# Side-chain replacements in an antibody Fv against an Enterococcus faecalis Cro/CI family transcriptional regulator

Target, the Cro/CI family regulator: MESRLLFLRIKNNYTQSFVSNYIHCSQSAYSRYESGATMVPVDILVKLSLLYSTSVDYILCLTDNPECYTKLNCITISNRK

Starting Fv, with heavy (HC) and light (LC) chains each numbered sequentially: VH: QVQLQESGPGLVKPSETLSLTCTVSGFSISSFRLHWVRQAPGKGLEWLGVIYPNGSTNYNTPFTSRLTISVDTSKNQFSLKLSSVTAADTAVYYCARSSLEAIAHWGQGTLVTVSS VL: EIVLTQSPDFQSVTPKEKVTITCRASQSVDIGLHWYQQKPDQSPKLLIKHVKLLESGIPSRFSGSGSGTDFTLTINSLEAEDAATYYCQQSDNYPYTFGQGTKLEIK

Predicted starting complex, target first:
Amino acid sequence: MESRLLFLRIKNNYTQSFVSNYIHCSQSAYSRYESGATMVPVDILVKLSLLYSTSVDYILCLTDNPECYTKLNCITISNRK
Amino acid sequence: QVQLQESGPGLVKPSETLSLTCTVSGFSISSFRLHWVRQAPGKGLEWLGVIYPNGSTNYNTPFTSRLTISVDTSKNQFSLKLSSVTAADTAVYYCARSSLEAIAHWGQGTLVTVSS
Amino acid sequence: EIVLTQSPDFQSVTPKEKVTITCRASQSVDIGLHWYQQKPDQSPKLLIKHVKLLESGIPSRFSGSGSGTDFTLTINSLEAEDAATYYCQQSDNYPYTFGQGTKLEIK
Repeated sequence: MESRLLFLRIKNNYTQSFVSNYIHCSQSAYSRYESGATMVPVDILVKLSLLYSTSVDYILCLTDNPECYTKLNCITISNRK
Repeated sequence: QVQLQESGPGLVKPSETLSLTCTVSGFSISSFRLHWVRQAPGKGLEWLGVIYPNGSTNYNTPFTSRLTISVDTSKNQFSLKLSSVTAADTAVYYCARSSLEAIAHWGQGTLVTVSS
Repeated sequence: EIVLTQSPDFQSVTPKEKVTITCRASQSVDIGLHWYQQKPDQSPKLLIKHVKLLESGIPSRFSGSGSGTDFTLTINSLEAEDAATYYCQQSDNYPYTFGQGTKLEIK
């Protein structure tokens, strides 16, 4: 599955260690999620959507809208990126 | 091993439809964004469009009325149709796949010549 | 549409010298800037993604730098096999666009 995990991490100036600590996994496990070598568990995708304040769909390259669904009114100022 | 391979007619008459197929292997076609890019002889690269796993498309502005990108998941293929071609559409056509927001995997390319 | 302008269009270079290619975007592309190499009769090959991240299998003599609108590809010690055309490409906004290309030749 294509993802924006590398893009989102680099954009936020996070290290793999920081993200792996946030989601409570090893850095090597996170590295495999980020590269696509291992499928990302659904609960980890939800945690990452909270870390990056975005939707799981955006993380998985299913939409270009970075706004999350829990911010209902943010749809009025969506970014095509 | 990720592979993409273009196929289709190498010669197309003006005003007809250019039709190409990309056959992929080593990944699920429904899990990645898929692109078409072309290159006129001796010229630079021109992005044509993308198709998403959900079937949504985005086409480069000059092609919005002539271009159709579609997917056939049962054949592990996606296709390009470009209608009303002219000599200006003569190019090498590449199919490609995104990885991590970059276009990391490319087919070998196929030359399509538009001529009477 | 975001226009990417490369400089120079063409450069003839001696092996072992440092080569610098620039890419200027008509508006900010954030970190959505990538570099490709294309040799004659071959498909483009991804060299660098997100400004400075080297793609797997690419020699360390290649590096990228820049931010926002101004980006640079550097080849620190040119090898004969580096004779090719180089393209920058942005993925920040649709349509995706490429620079016009920079052709490197060996003297």

All structures and binding effects here come from computation, not measurement.

## HC E101M and LC Y94R

HC E101, in CDR-H3, lies against target F7 and forms a salt bridge with target R4, while LC Y94, in CDR-L3, grazes target D64. The predicted effect of replacing both is an improvement, and both are kept. The methionine still contacts R4 and F7 and adds a backbone hydrogen bond to target E2; the arginine pairs with D64. This new salt bridge may explain the gain, but neither replacement is tested alone.

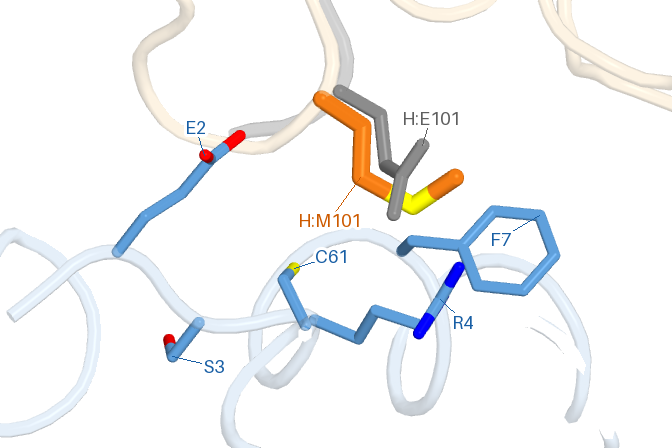
HC E101M near target E2, R4 and F7, with the old side chain gray, the new one orange and target residues blue. Throughout, dashed lines are the polar contacts of just the one model drawn; only those that persist from model to model count as bonds in the text.

## HC I103L

HC I103, in CDR-H3, has no persistent target contact. Leucine leaves predicted binding about the same and is not kept. It makes no lasting contact either, which probably explains the indifference.

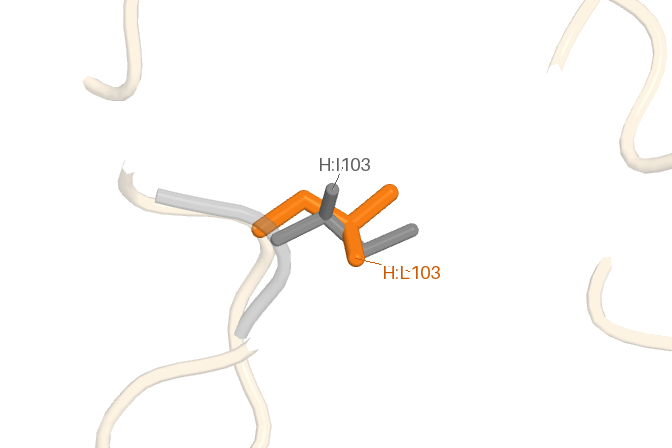
HC I103L, with no target residue close enough to draw.

## HC F32L and LC D30Q

HC F32, in CDR-H1, rests on target M1 and E2; LC D30, in CDR-L1, pairs with target K11. This variant's estimated affinity is far below that of the best design so far. It cannot be placed reliably on the target, so losing the salt bridge is only a possible cause.

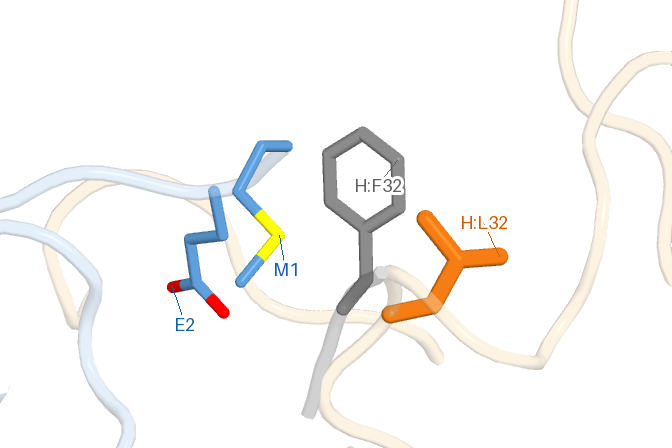
HC F32L overlaid on the earlier design's pose, beside target M1 and E2.

## HC P53L

HC P53, in CDR-H2, contacts target L62. Introducing leucine is expected to reduce affinity, so proline stays. The leucine reaches target M1 as well as L62, so contacts do not explain the loss.

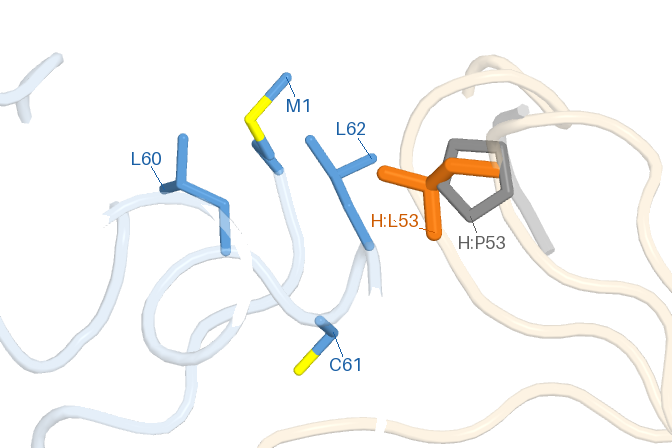
HC P53L with target M1, L60, C61 and L62.

## HC L100S

HC L100, in CDR-H3, sits against L6 on a target helix. With serine, the Fv is predicted to bind much more strongly, and the replacement is carried forward. Serine retains the L6 contact and, in later models, hydrogen-bonds to the backbone of target E34. A small polar group may suit this spot better than a bulky hydrocarbon.

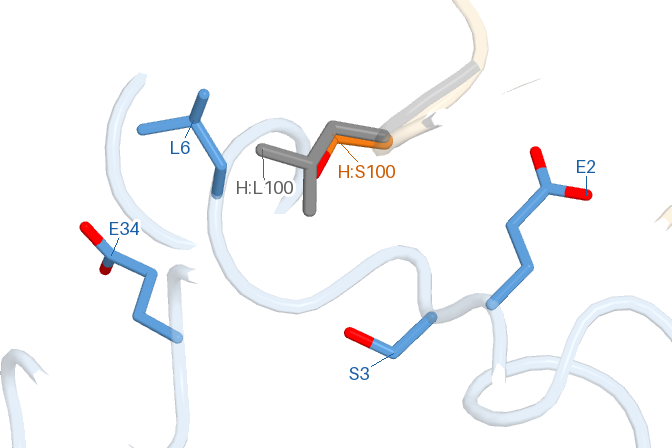
HC L100S with target E2, S3, L6 and E34.

## HC Y52N

HC Y52, in CDR-H2, touches and hydrogen-bonds to target D64. Asparagine is a predicted improvement and is kept. It only brushes target C61 and L62, but other contacts shift: HC F32 meets target G36, HC S98 bonds to target E2, and HC M101 reaches C61. Contacts with target M1 are lost, and HC R33 no longer sits near the like-charged target R4. The benefit plausibly comes from this resettling.

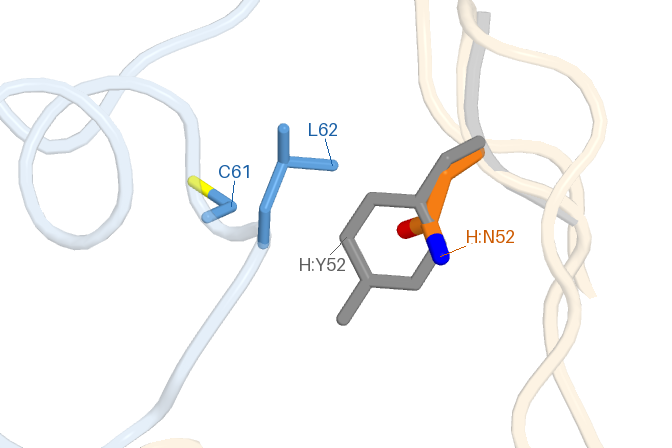
HC Y52N near target C61 and L62, with the old binder overlaid on the new pose.

## HC R33G

HC R33, in CDR-H1, lies against target E2 and C61 and forms a salt bridge with E2. Glycine weakens modelled binding. The backbone hydrogen bond to E2 survives and HC N54 gains contact with target L62, apparently too little to replace the arginine's charge and packing.

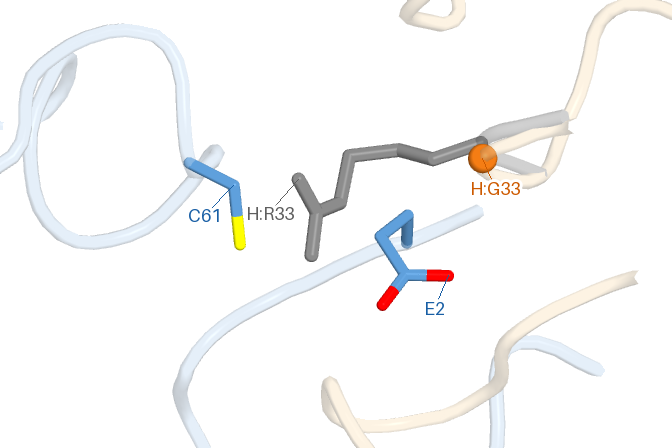
HC R33G with target E2 and C61.

## LC K49V

LC K49, a framework residue, rests on target L6. The valine variant's estimated affinity is close to that of the best design so far, and lysine stays. Valine scarcely reaches L6, suggesting that this contact contributes little.

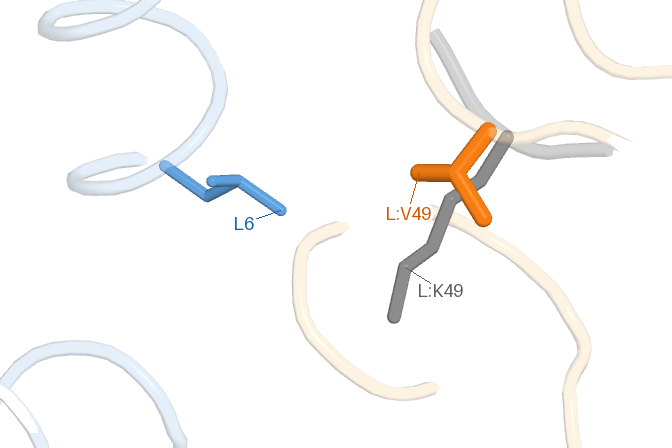
LC K49V beside target L6.

## LC I31V

LC I31, in CDR-L1, covers F7, I10 and K11 on a target helix. Valine is not expected to alter affinity appreciably and is not adopted. It touches the same residues, so the extra methyl group seems dispensable.

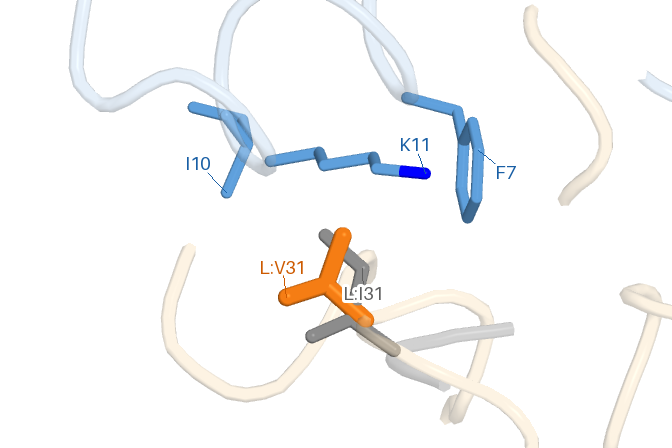
LC I31V with target F7, I10 and K11.

## LC I31A and LC N93T

LC I31 covers that same helical patch, while LC N93, in CDR-L3, grazes target D64. After both replacements, the Fv is predicted to bind more weakly. Alanine retains only target F7, threonine still grazes D64, and HC R33 gains a hydrogen bond to the target C61 backbone. Lost packing against I10 and K11 is the likeliest cause, though it is not isolated.

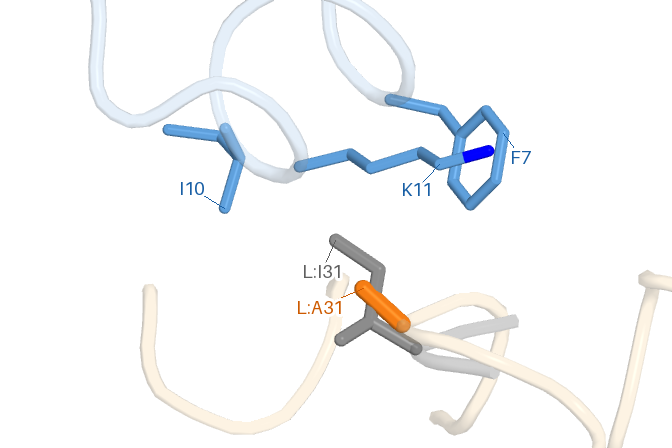
LC I31A with target F7, I10 and K11.

## HC S31N and LC I31L

HC S31, in CDR-H1, shares a backbone-to-backbone hydrogen bond with target E2; LC I31 contacts target F7, I10 and K11. The predicted effect is roughly neutral, and neither replacement is kept. These contacts all persist, probably because the bond needs no particular side chain and leucine offers similar hydrophobic bulk.

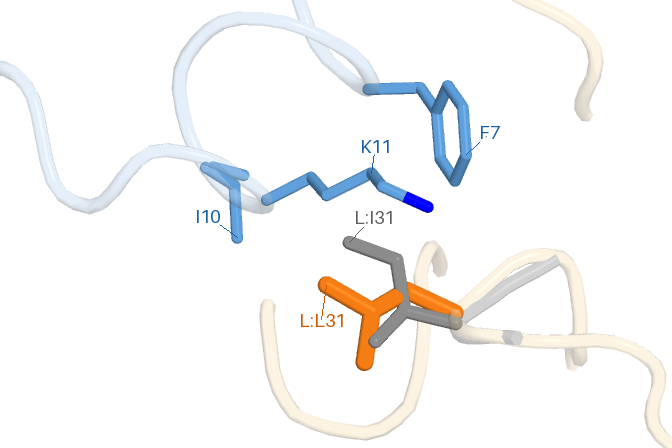
LC I31L with target F7, I10 and K11.

## LC N93Y and LC R94M

LC N93 skims target D64. LC R94, although near the like-charged target R4, holds D64 through a salt bridge and a backbone hydrogen bond, and also bonds to the target C61 backbone. Replacing both makes modelled binding far weaker. Tyrosine finds no stable contact, methionine hardly reaches D64, and contacts shift elsewhere. Losing the arginine's polar network is a plausible cause, although the tyrosine may contribute.

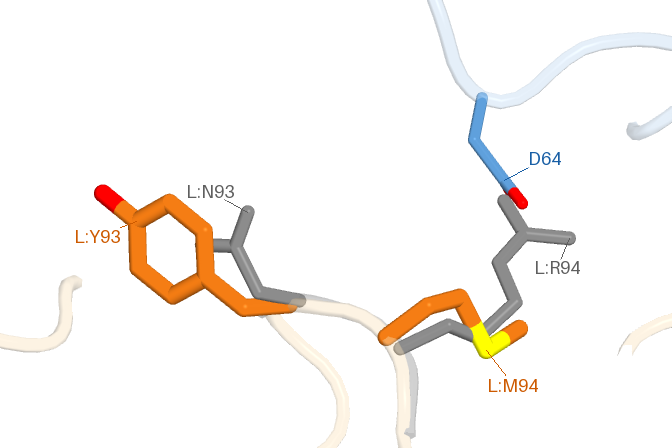
LC R94M and LC N93Y near target D64, with the old binder overlaid on the new pose.

## HC P53L and LC N93K

HC P53 now lacks persistent target contact, and LC N93 skims target D64. This variant's estimated affinity exceeds that of the best design so far, and both replacements are kept. Leucine brushes target M1, E2, L60 and L62, lysine grazes D64, and HC N54 gains contact with L62. HC P53L alone is unfavorable in the earlier background, so the gain may reflect positive charge near D64 or the leucine's altered surroundings.

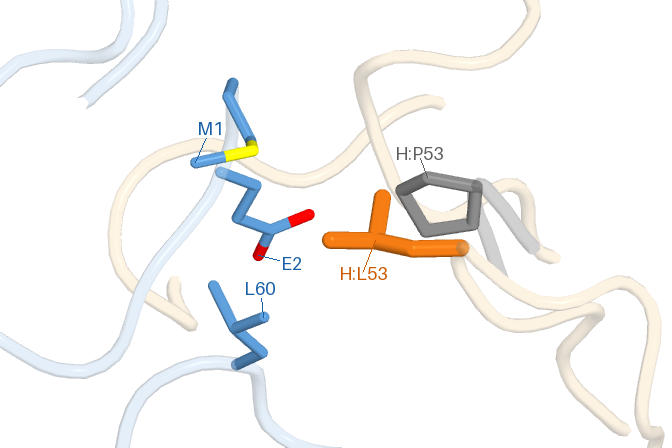
HC P53L with target M1, E2 and L60.

## HC F32Y

HC F32 lies against target E2 and G36. Tyrosine is expected to leave affinity about unchanged and is not adopted. It retains E2 and hydrogen-bonds to the G36 backbone, perhaps merely replacing a bond to water.

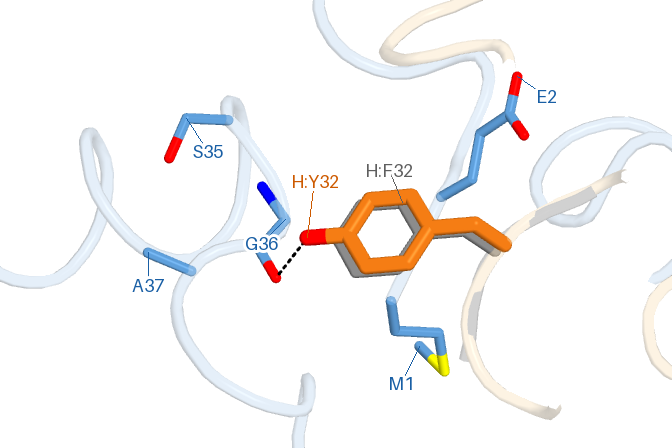
HC F32Y with target E2, S35 and G36.

## HC F32N

Asparagine replaces the same ring over target E2 and G36. The Fv is predicted to bind about as strongly as before, and phenylalanine stays. Asparagine makes no lasting contact and HC R33 loses its backbone bond to E2, so these interactions appear dispensable here.

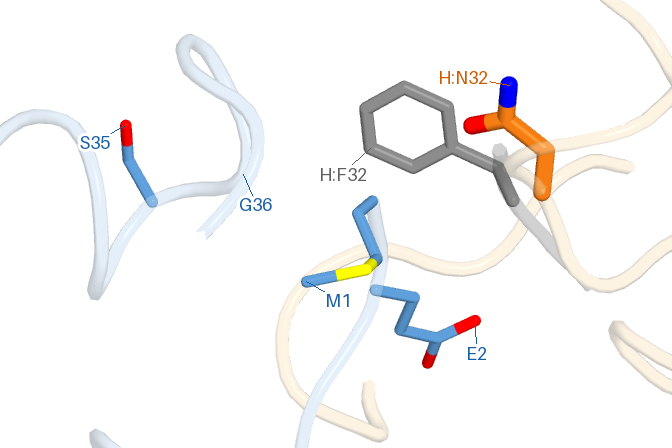
HC F32N with target E2, S35 and G36.

## HC R33T and LC R94Y

HC R33 and LC R94 form salt bridges with target E2 and D64, respectively. Replacing both gives a large predicted impairment. Threonine hydrogen-bonds to E2 and tyrosine to D64, while HC S98 loses its bond to E2. Neutral partners seem poor substitutes for the two charges, though their shares cannot be separated.

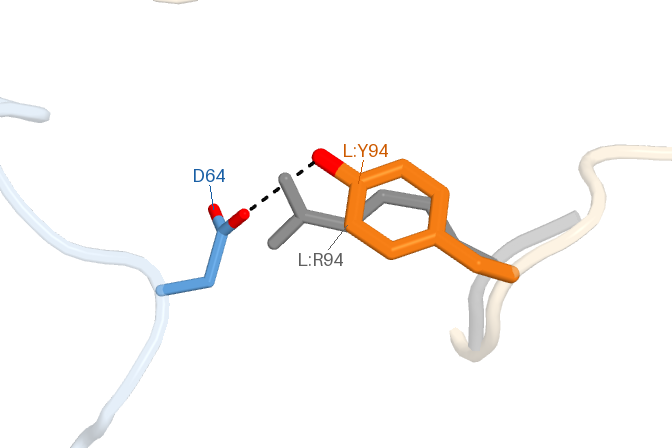
LC R94Y near target D64, with the old binder overlaid on the new pose.

## LC S91Q and LC R94Y

LC S91, in CDR-L3, grazes target R4, while LC R94 engages target C61 and D64. These replacements weaken modelled binding. Glutamine has no stable contact, and tyrosine hydrogen-bonds to D64 without pairing charges. HC R33 also loses its salt bridge with target E2, so the damage may extend to both acidic sites.

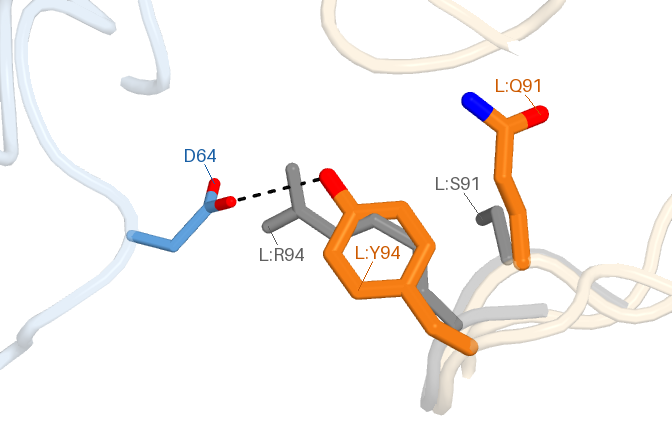
LC R94Y and LC S91Q near target D64, with the old binder overlaid on the new pose.

## HC S100T and LC R94Y

HC S100 touches target L6 and bonds to the target E34 backbone; LC R94 engages target C61 and D64. This variant's estimated affinity falls far below that of the best design so far. Threonine contacts target L6 and S35 without the E34 bond, while tyrosine stays against D64 without the salt bridge or C61 bond. Both sets of losses may contribute.

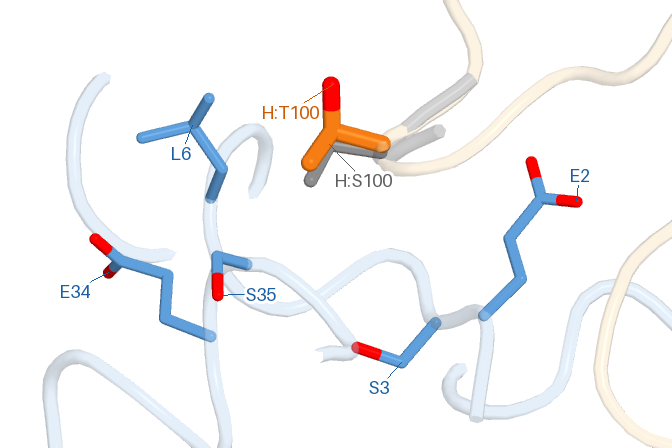
HC S100T with target L6, E34 and S35.

## HC Y52N, P53L, L100S and E101M with LC N93K and Y94R

The best design overall carries these replacements, has a confidently modelled interface, and is predicted to bind far better than the starting Fv.

Its sequence: VH: QVQLQESGPGLVKPSETLSLTCTVSGFSISSFRLHWVRQAPGKGLEWLGVINLNGSTNYNTPFTSRLTISVDTSKNQFSLKLSSVTAADTAVYYCARSSSMAIAHWGQGTLVTVSS VL: EIVLTQSPDFQSVTPKEKVTITCRASQSVDIGLHWYQQKPDQSPKLLIKHVKLLESGIPSRFSGSGSGTDFTLTINSLEAEDAATYYCQQSDKRPYTFGQGTKLEIK

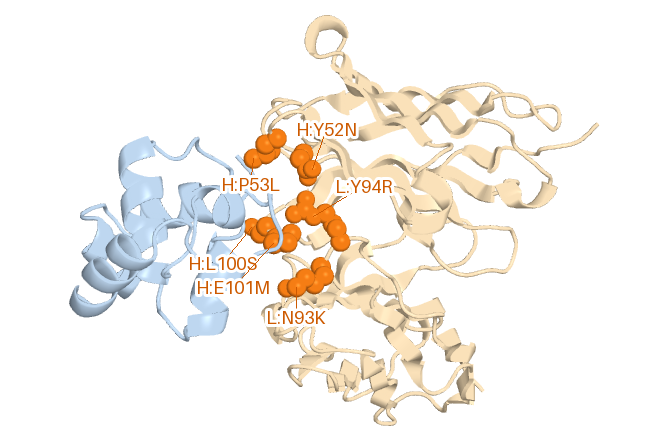
The final complex, with the target pale blue, the binder pale orange and side chains that differ from the start as orange spheres.

The predictions favor positive charges facing the target's acidic loop residues: HC R33 at E2 and LC R94 at D64. Every variant removing either arginine fares worse, although LC R94 is only changed alongside other residues. They also favor small polar side chains, with serine at HC 100 beside target L6 and E34, and asparagine over tyrosine at HC 52. HC M101, HC L53 and LC K93 are supported only as members of pairs.

Against the target helix bearing F7, I10 and K11, the models accept isoleucine, valine or leucine at LC 31, with LC D30 pairing with K11. LC H50 and LC L53 also cover this helix but are untested. HC 31, HC 103 and LC 49 tolerate the replacements tried, and HC 32 accepts tyrosine or asparagine. The predictions argue against neutralizing either arginine or restoring leucine at HC 100 and, less certainly, against shrinking LC 31 to alanine or removing the charge at LC 30.